The site on this gammaproteobacterial YciI family protein poses a mixed chemical problem. Its largely helical surface interleaves charged side chains with small hydrophobic ones, so an antibody must pack against nonpolar patches while giving the nearby charges suitable partners. All structures and binding outcomes here were computed, not measured.

Target: MATFLVVLSRDTDVSDDMITAHRAFLADLRAEKRLGLAGPFKDVRGGAYILEAETLSMAQEEAARDPLISEGIAQATVHEWAAHA

Starting antibody Fv: VH: QVQLVQSGAEVKKPGASVKVSCKASGYIYKYSFMHWVRQAPGQRLEWMGWIIPWFGTTRYSQKFQDRVTITRDTSTTTAYMELSSLRSEDTAVYYCALPYFTRGGTLIHIWGQGTMVTVSS VL: DIVMTQSPDSLAVSLGERATINCKSSQSLLNKQLQIESLAWYQQKPGQPPNLLIYWASKRASGVPDRFSGSGSGTDFTLTISSLQAEDVAVYYCHQTGSLPKTFGGGTKVEIK

A model of the two together, with the target as the first chain:
């Protein structure tokens, strides 16, 4: 398992219903114990979440399953993160 | 697994409206996006829009946005696509489709059987 | 709108031989950040709805036989049926999902020679 930072960005506003679909995707990851900290940015559109996956390719595929991404509403980048306390 | 069952074939005159139903026989994941797609005879498939049935939230193709309305009835697990101001070029089979990713990460597509709408002058 | 162009329009192939279908998009379908090609392939038999074969250009959908494979990137994509079977007679469509409106190719009819 490695740690990945997923950064979400969008050019336009998303409806509350679309945000709820995104949070349901995150809740599934949380239930599988693969989600770390997650939340929106306070200063710009978008947000970030921490994802546990075996490889960068698997993390990228997981991010692509987010309904905001698969429906073309938002964009994501995925970074393997050597984070330390 | 969910099955999608659509209403029967319709014959319409130009200028009329048609309302096609799509009923889920089984559980729809609350936040799924249900798509509407049409196919004129011998022609390619054409995306019309989607609805999130749980919320009623929609997005339409710009081509159809002035004539299409997609709705749902939460009490019956049924979605509807209404196309107004029908023209002969609207003659097509209309499909509802429900793509989603399984817990194993695999994409599944469920399609309704299709509804033939014939617009004849 | 992203225009999807398929070739050939029709293809006749002997049983057990390879069928190759090409699809070209007017814009790149690569999500550079996620390394995902937003390209799918569908099979449609007469009187039936489309059936998903391939997504993300090369991933087989559940239950799709190994003889179906997808390849390509950017704007050029290929569906290959390695050993054509009688039940593979159908029209095949490519489909892009990376940009709205979602658009389809014109289709390729595959027949037994």
């Amino acid at each position: 398992m490695a740690t990945f930072l997923v950064v979400l960005s969008r050019d336009t506003d998303v409806s509350d219903d679309m945000i709820t679909a995104h949070r349901a995707f995150l809740a599934d990851l949380r239930a599988e114990k693969r989600l770390g900290l997650a939340g929106p940015f306070k200063d710009v559109r978008g947000g970030a979440y921490i994802l546990e996956a075996e490889t960068l390719s698997m993390a990228q595929e997981e991010a692509a399953r987010d309904p905001l991404i698969s429906e073309g509403i938002a964009q994501a980048t995925v970074h393997e993160w050597a984070a330390h306390a | 697994q969910v099955q999608l069952v659509q209403s029967g074939a319709e014959v319409k005159k130009p200028g009329a409206s048609v309302k096609v139903s799509c009923k889920a026989s089984g559980y729809i994941y609350k936040y799924s996006f249900m798509h509407w797609v049409r196919q004129a005879p011998g022609q390619r498939l054409e995306w019309m829009g989607w609805i999130i049935p749980w919320f009623g939230t929609t997005r339409y193709s710009q081509k159809f946005q002035d004539r299409v309305t997609i709705t749902r009835d939460t009490s019956t697990t049924t979605a509807y696509m209404e196309l107004s101001s029908l023209r002969s070029e609207d003659t097509a089979v209309y499909y509802c489709a429900l793509p989603y990713f399984t817990r194993g990460g695999t994409l599944i597509h469920i399609w309704g059987q299709g509804t033939m709408v014939t617009v004849s002058s | 709108d992203i225009v999807m162009t398929q070739s050939p329009d029709s293809l006749a192939v002997s049983l057990g031989e390879r069928a190759t279908i090409n699809c070209k998009s007017s814009q790149s379908l690569l999500n550079k950040q996620l390394q995902i090609e937003s390209l799918a392939w569908y099979q449609q038999k007469p009187g039936q709805p489309p059936n998903l074969l391939i997504y993300w250009a090369s991933k087989r959908a559940s239950g799709v036989p190994d003889r179906f494979s997808g390849s390509g990137s950017g704007t050029d994509f290929t569906l290959t049926i390695s050993s054509l079977q009688a039940e593979d007679v159908a029209v095949y469509y490519c489909h892009q999902t990376g940009s709205l409106p979602k658009t389809f190719g014109g289709g390729t009819k595959v027949e037994i020679k």

Numbering is sequential along each chain. Antibody residues are labelled heavy-chain or light-chain, and unlabelled residues are the target's.

At the start, the heavy chain covered the stretch from D17 to A24, the light chain lay over Q60 to A64, and both reached R65 and E71. Each step edited the running best and was compared with it.

## Step 1: Heavy-chain 35

Heavy-chain H35Y, in CDR-H1, caused a large predicted loss. The histidine had hydrogen-bonded to E71, and the variant could not be placed reliably on the target. Tyrosine can also donate a hydrogen bond, but may be too long for this space.

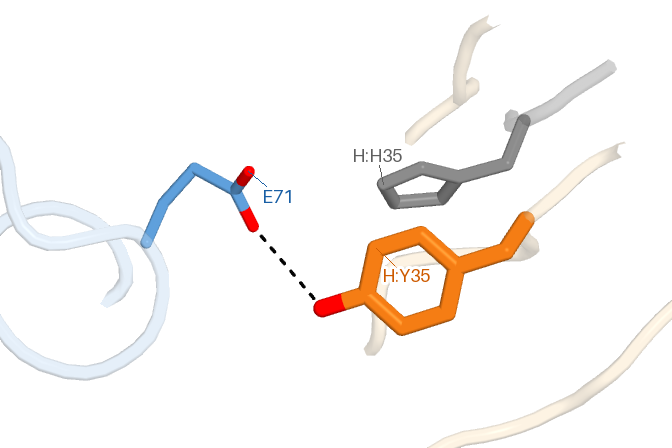
Heavy-chain H35Y near E71, with the old side chain gray, the new one orange and target residues blue. In every panel, a dashed line is a polar contact in that particular model; the discussion ignores those that don't recur across predictions.

## Step 2: Heavy-chain 31, light-chain 34

With heavy-chain Y31W and light-chain L34G, predicted affinity decreased sharply. The CDR-H1 tyrosine had rested on T20, A21 and A24, and the CDR-L1 leucine on Q60, A63, A64 and A76. Both patches were altered at once, and no dependable binding arrangement emerged.

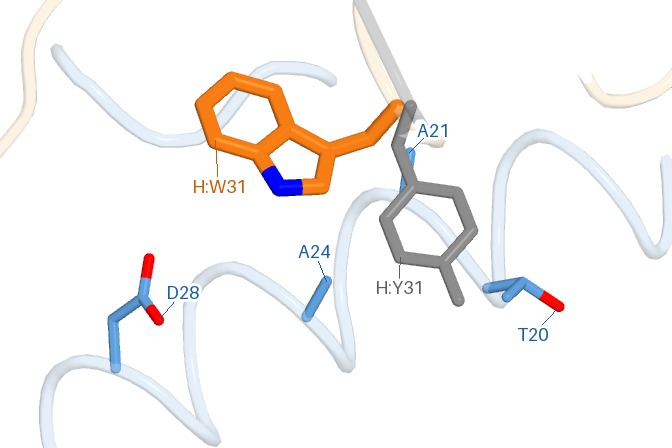
Heavy-chain Y31W, laid onto the earlier pose, near T20, A21, A24 and D28.

## Step 3: Light-chain 35 and 102

Light-chain Q35H and K102M came out behind in the prediction. The histidine only grazed Q60, where glutamine had packed, and light-chain L34 also lost Q60. In CDR-L3, neutral methionine could not replace lysine's salt bridge to E71, a plausible part of the cost.

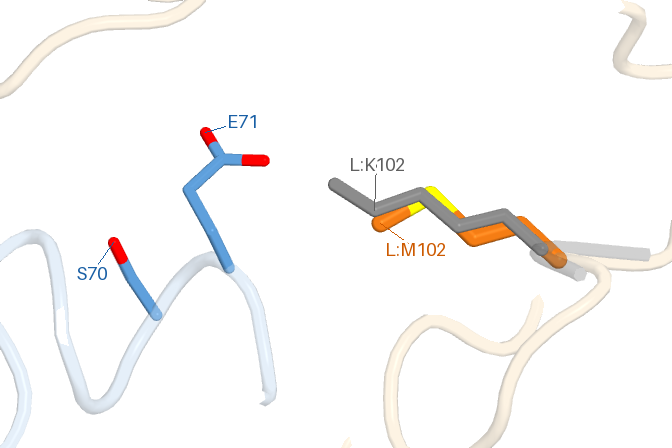
Light-chain K102M near S70 and E71.

## Step 4: Heavy-chain 31 and 105

Heavy-chain Y31W with G105S was less likely to bind, by the model. Tryptophan left T20, reached F25 and P67, and hydrogen-bonded to D28. In CDR-H3, however, serine lacked glycine's backbone hydrogen bond to R65, and light-chain contacts with Q60 and R65 disappeared. Those losses may have outweighed the gains.

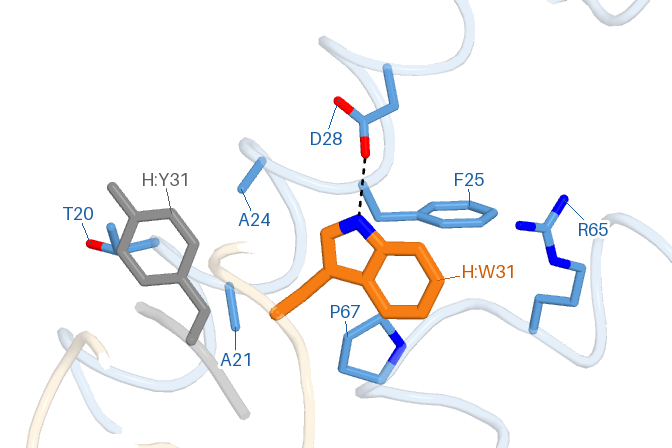
Heavy-chain Y31W among T20, A21, A24, F25, D28, R65 and P67.

## Step 5: Heavy-chain 29

Heavy-chain Y29W left predicted affinity about level, and was not kept. This CDR-H1 tyrosine had only brushed A24 and D28, and tryptophan made no lasting contact, so the larger ring apparently had little to offer.

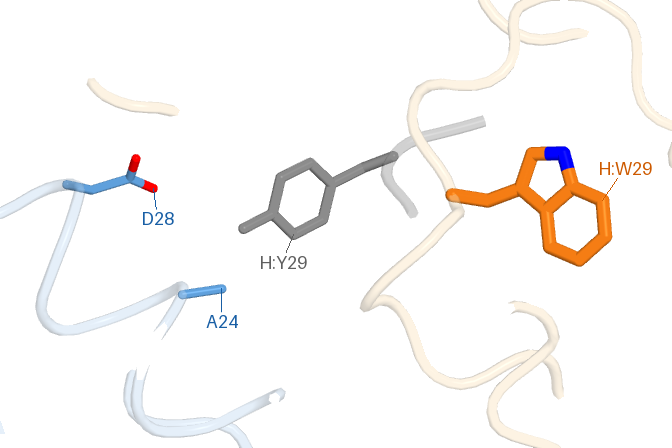
Heavy-chain Y29W near A24 and D28.

## Step 6: Heavy-chain 33

Predicted affinity decreased with heavy-chain F33A. The CDR-H1 phenylalanine had covered P67 and E71, whereas alanine reached only E71. Aromatic rings pack well against proline, and new contacts elsewhere, including a salt bridge from heavy-chain R103 to E32, apparently did not compensate.

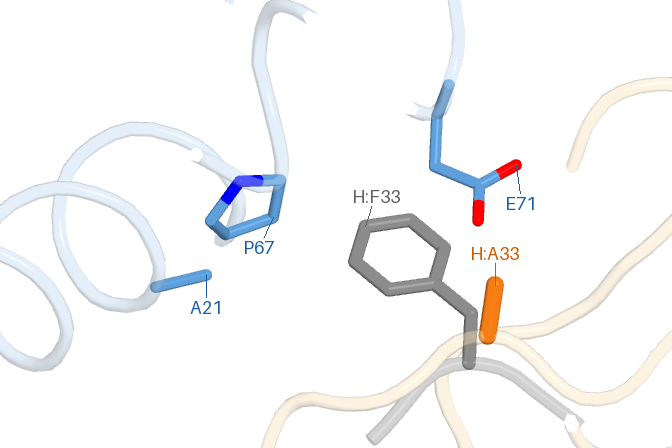
Heavy-chain F33A near A21, P67 and E71.

## Step 7: Heavy-chain 55, light-chain 59

Heavy-chain F55L and light-chain K59Y made no clear difference to the prediction, and were set aside. In CDR-H2, leucine kept D17 but lost T20. In CDR-L2, tyrosine traded a salt bridge to E61 for a hydrogen bond and packing. Both edits may be tolerated, or their effects may have cancelled.

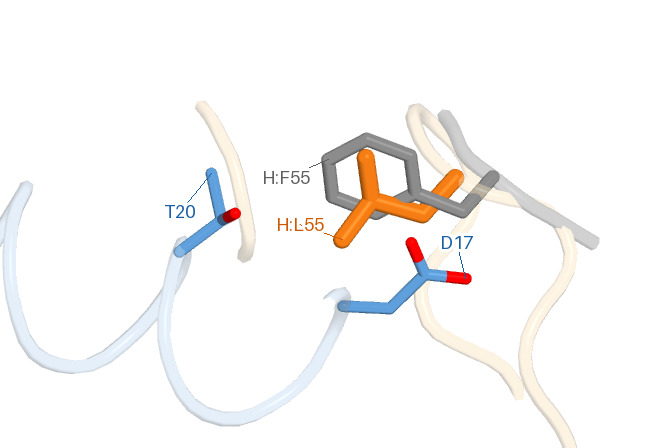
Heavy-chain F55L near D17 and T20.

## Step 8: Heavy-chain 29

Heavy-chain Y29F scored below the running best in the prediction. Like tryptophan, phenylalanine lost tyrosine's faint contact with A24 and D28. Heavy-chain Y31 slipped off A21 and heavy-chain F55 off T20, while heavy-chain I52 gained packing. These shifts do not clearly explain why it fared worse than tryptophan.

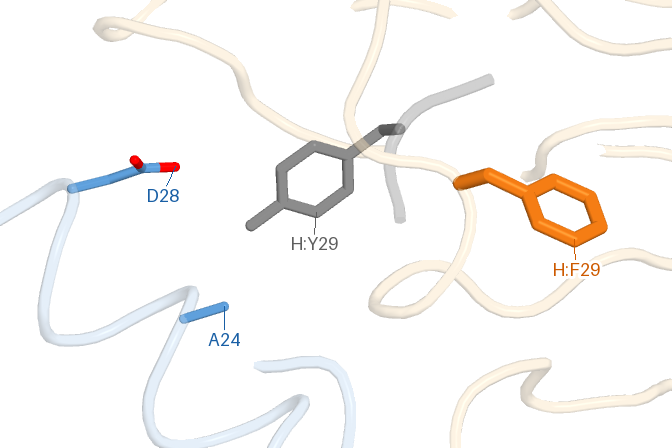
Heavy-chain Y29F near A24 and D28.

## Step 9: Light-chain 34 and 98

Light-chain L34G with G98L fell far behind in the prediction. The CDR-L3 glycine had made no stable contact, and the variant had no trustworthy placement. As in step 2, removing leucine from the alanine-rich patch is a suspect, although that edit was never tried alone.

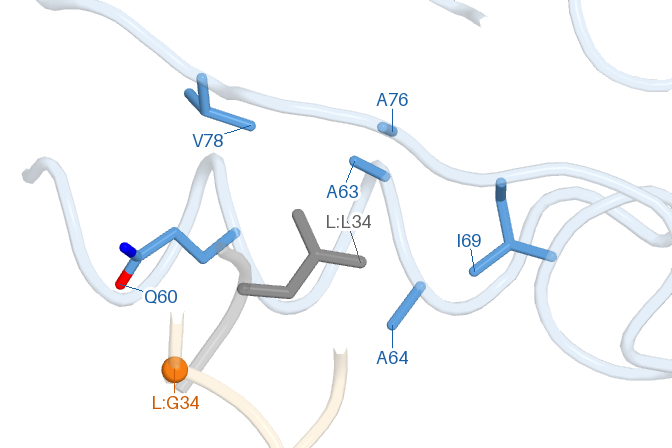
Light-chain L34G, laid onto the earlier pose, near Q60, A63, A64, I69, A76 and V78.

## Step 10: Heavy-chain 31 and 105

Heavy-chain Y31D and G105L gave a predicted loss. Aspartate kept only A24 and sat near D28, where like charges would repel. Leucine packed on P67 and E71 in place of the backbone bond to R65. The antibody shifted, and heavy-chain H35 lost its hydrogen bond to E71.

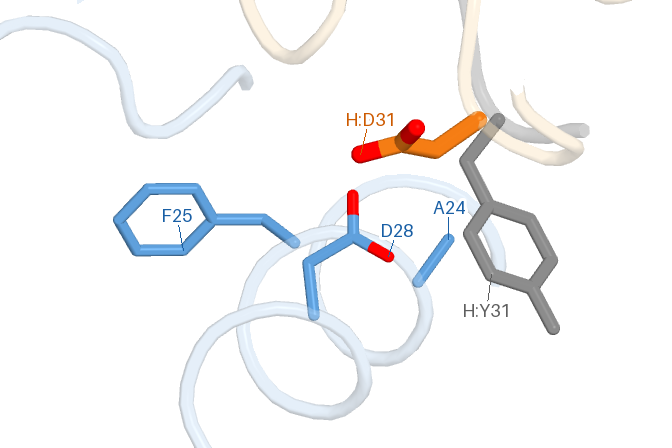
Heavy-chain Y31D near A24, F25 and D28, with the old binder laid onto the new pose.

## Step 11: Heavy-chain 31, light-chain 97

Heavy-chain Y31W with light-chain T97Y was much less likely to bind, by the model. The CDR-L3 threonine had only skimmed S70, and the variant found no convincing position. Two enlarged side chains may have crowded the interface, but their effects cannot be separated.

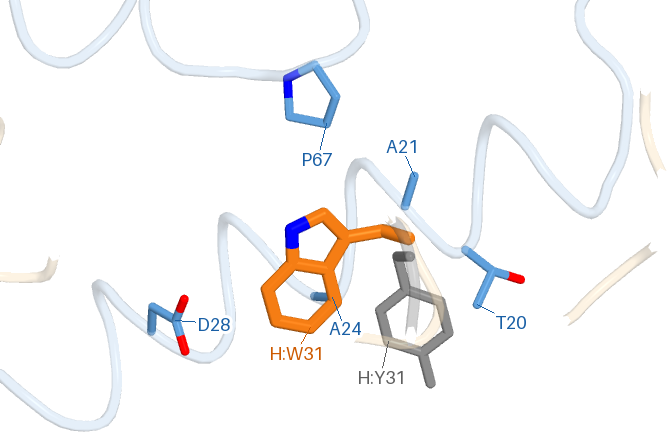
Heavy-chain Y31W near T20, A21, A24, D28 and P67.

## Step 12: Light-chain 33

Light-chain Q33N increased predicted affinity and became the running best. Like glutamine, this CDR-L1 asparagine packed on T77 and hydrogen-bonded through its backbone to Q60. The contacts therefore do not explain the gain, though a shorter amide might give up less flexibility on binding.

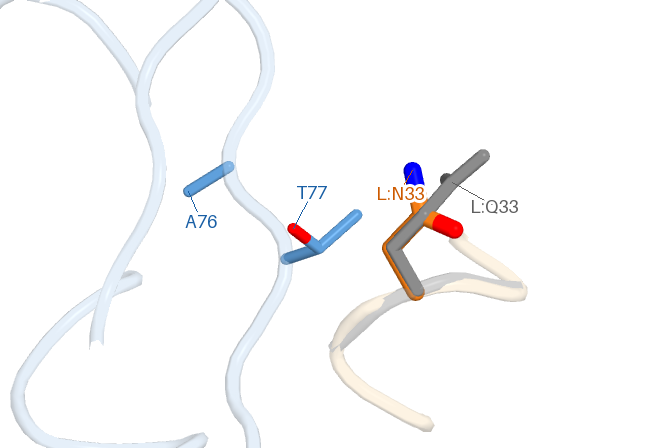
Light-chain Q33N near A76 and T77.

## Step 13: Heavy-chain 105

Heavy-chain G105Q brought a steep predicted loss. The backbone bond to R65 vanished, as it had with serine and leucine. So did the hydrogen bonds from heavy-chain H35 to E71 and light-chain N33 to Q60, although heavy-chain W50 gained one to E71. Glycine may permit a loop shape or close approach that side chains hinder.

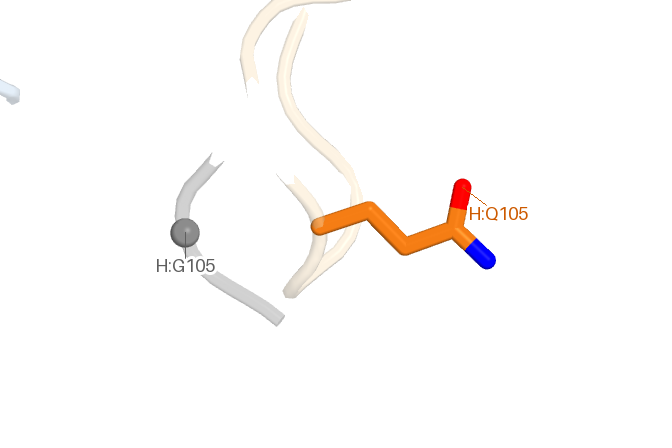
Heavy-chain G105Q, with the old binder laid onto the new pose and no target residue close enough to draw.

## Step 14: Heavy-chain 31, light-chain 33

Predicted affinity dropped heavily with heavy-chain Y31M and light-chain N33Y. Methionine kept A24 and reached F25, but left T20 and A21. The new tyrosine retained T77 without the backbone bond to Q60, perhaps because its bulk displaced the loop. Either edit could be responsible.

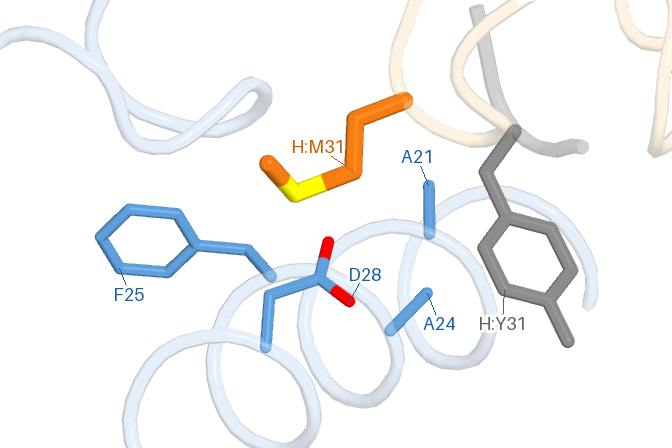
Heavy-chain Y31M near A21, A24, F25 and D28, with the old binder laid onto the new pose.

## Step 15: Light-chain 33

Light-chain N33T came out behind in the prediction. Threonine preserved the contacts with Q60 and T77, and even added a hydrogen bond to the backbone of A76. The contacts leave this loss unexplained: an extra bond need not improve a design.

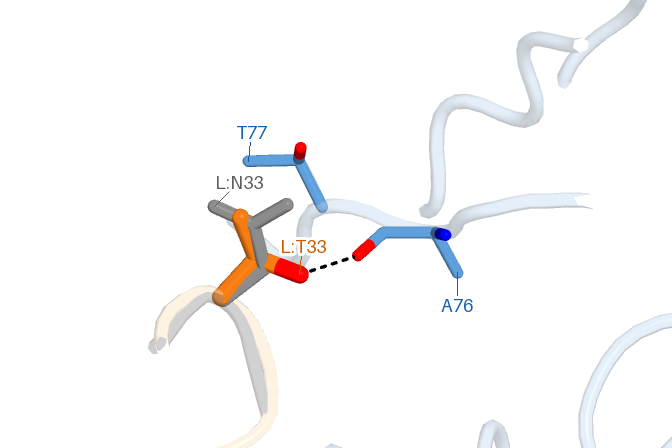
Light-chain N33T near A76 and T77.

## Step 16: Heavy-chain 31, light-chain 100

Heavy-chain Y31K with light-chain L100Y gave a predicted gain, and both were kept. Lysine left T20 but laid its hydrocarbon stem along A21, A24 and F25 and formed a salt bridge with D28. In CDR-L3, where leucine had scarcely reached E71, tyrosine packed on E71 and G72 and hydrogen-bonded to the E71 backbone, as light-chain K102 now did too. Either edit, or both, could explain the gain.

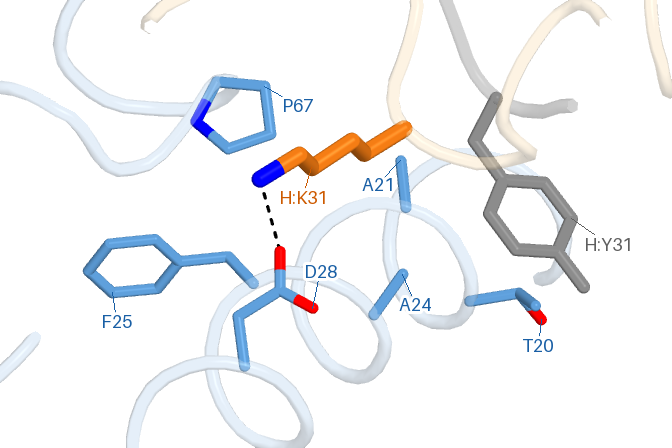
Heavy-chain Y31K among T20, A21, A24, F25, D28 and P67.

## The resulting design

The best design overall carried heavy-chain Y31K and light-chain Q33N and L100Y. It came out far ahead of the start in the prediction, with a confidently modelled interface.

Final design: VH: QVQLVQSGAEVKKPGASVKVSCKASGYIYKKSFMHWVRQAPGQRLEWMGWIIPWFGTTRYSQKFQDRVTITRDTSTTTAYMELSSLRSEDTAVYYCALPYFTRGGTLIHIWGQGTMVTVSS VL: DIVMTQSPDSLAVSLGERATINCKSSQSLLNKNLQIESLAWYQQKPGQPPNLLIYWASKRASGVPDRFSGSGSGTDFTLTISSLQAEDVAVYYCHQTGSYPKTFGGGTKVEIK

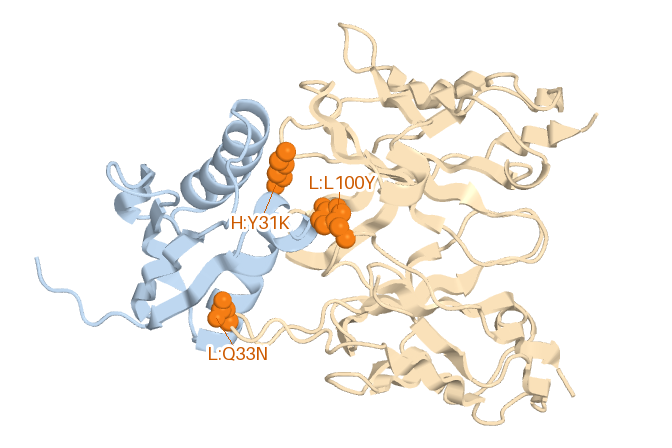
The whole final complex, with the target pale blue, the binder pale orange and side chains that differ from the start as orange spheres.

## What this target wants

The predictions favor hydrogen-bond donors and positive charge around E71, supplied by heavy-chain H35 and light-chain K102 and Y100. They also favor pairing D28 with heavy-chain K31, although that lysine and light-chain Y100 were only tried together. At E61, light-chain 59 appeared to accept lysine or tyrosine.

For packing, the predictions favor an aromatic ring at heavy-chain 33 against P67, and probably leucine at light-chain 34 against A64 and A76. Heavy-chain W50 on M18 and light-chain W56 on E61, A64 and R65 also carried the interface, but were never varied. Backbone bonds to R65 and Q60 were best served by glycine at heavy-chain 105 and asparagine at light-chain 33.

The clearest things to avoid, by the model, are tyrosine at heavy-chain 35, alanine at heavy-chain 33 and added bulk at heavy-chain 105. Paired edits also caution against an acid facing D28, removing the charge opposite E71, and stripping the side chain from light-chain 34.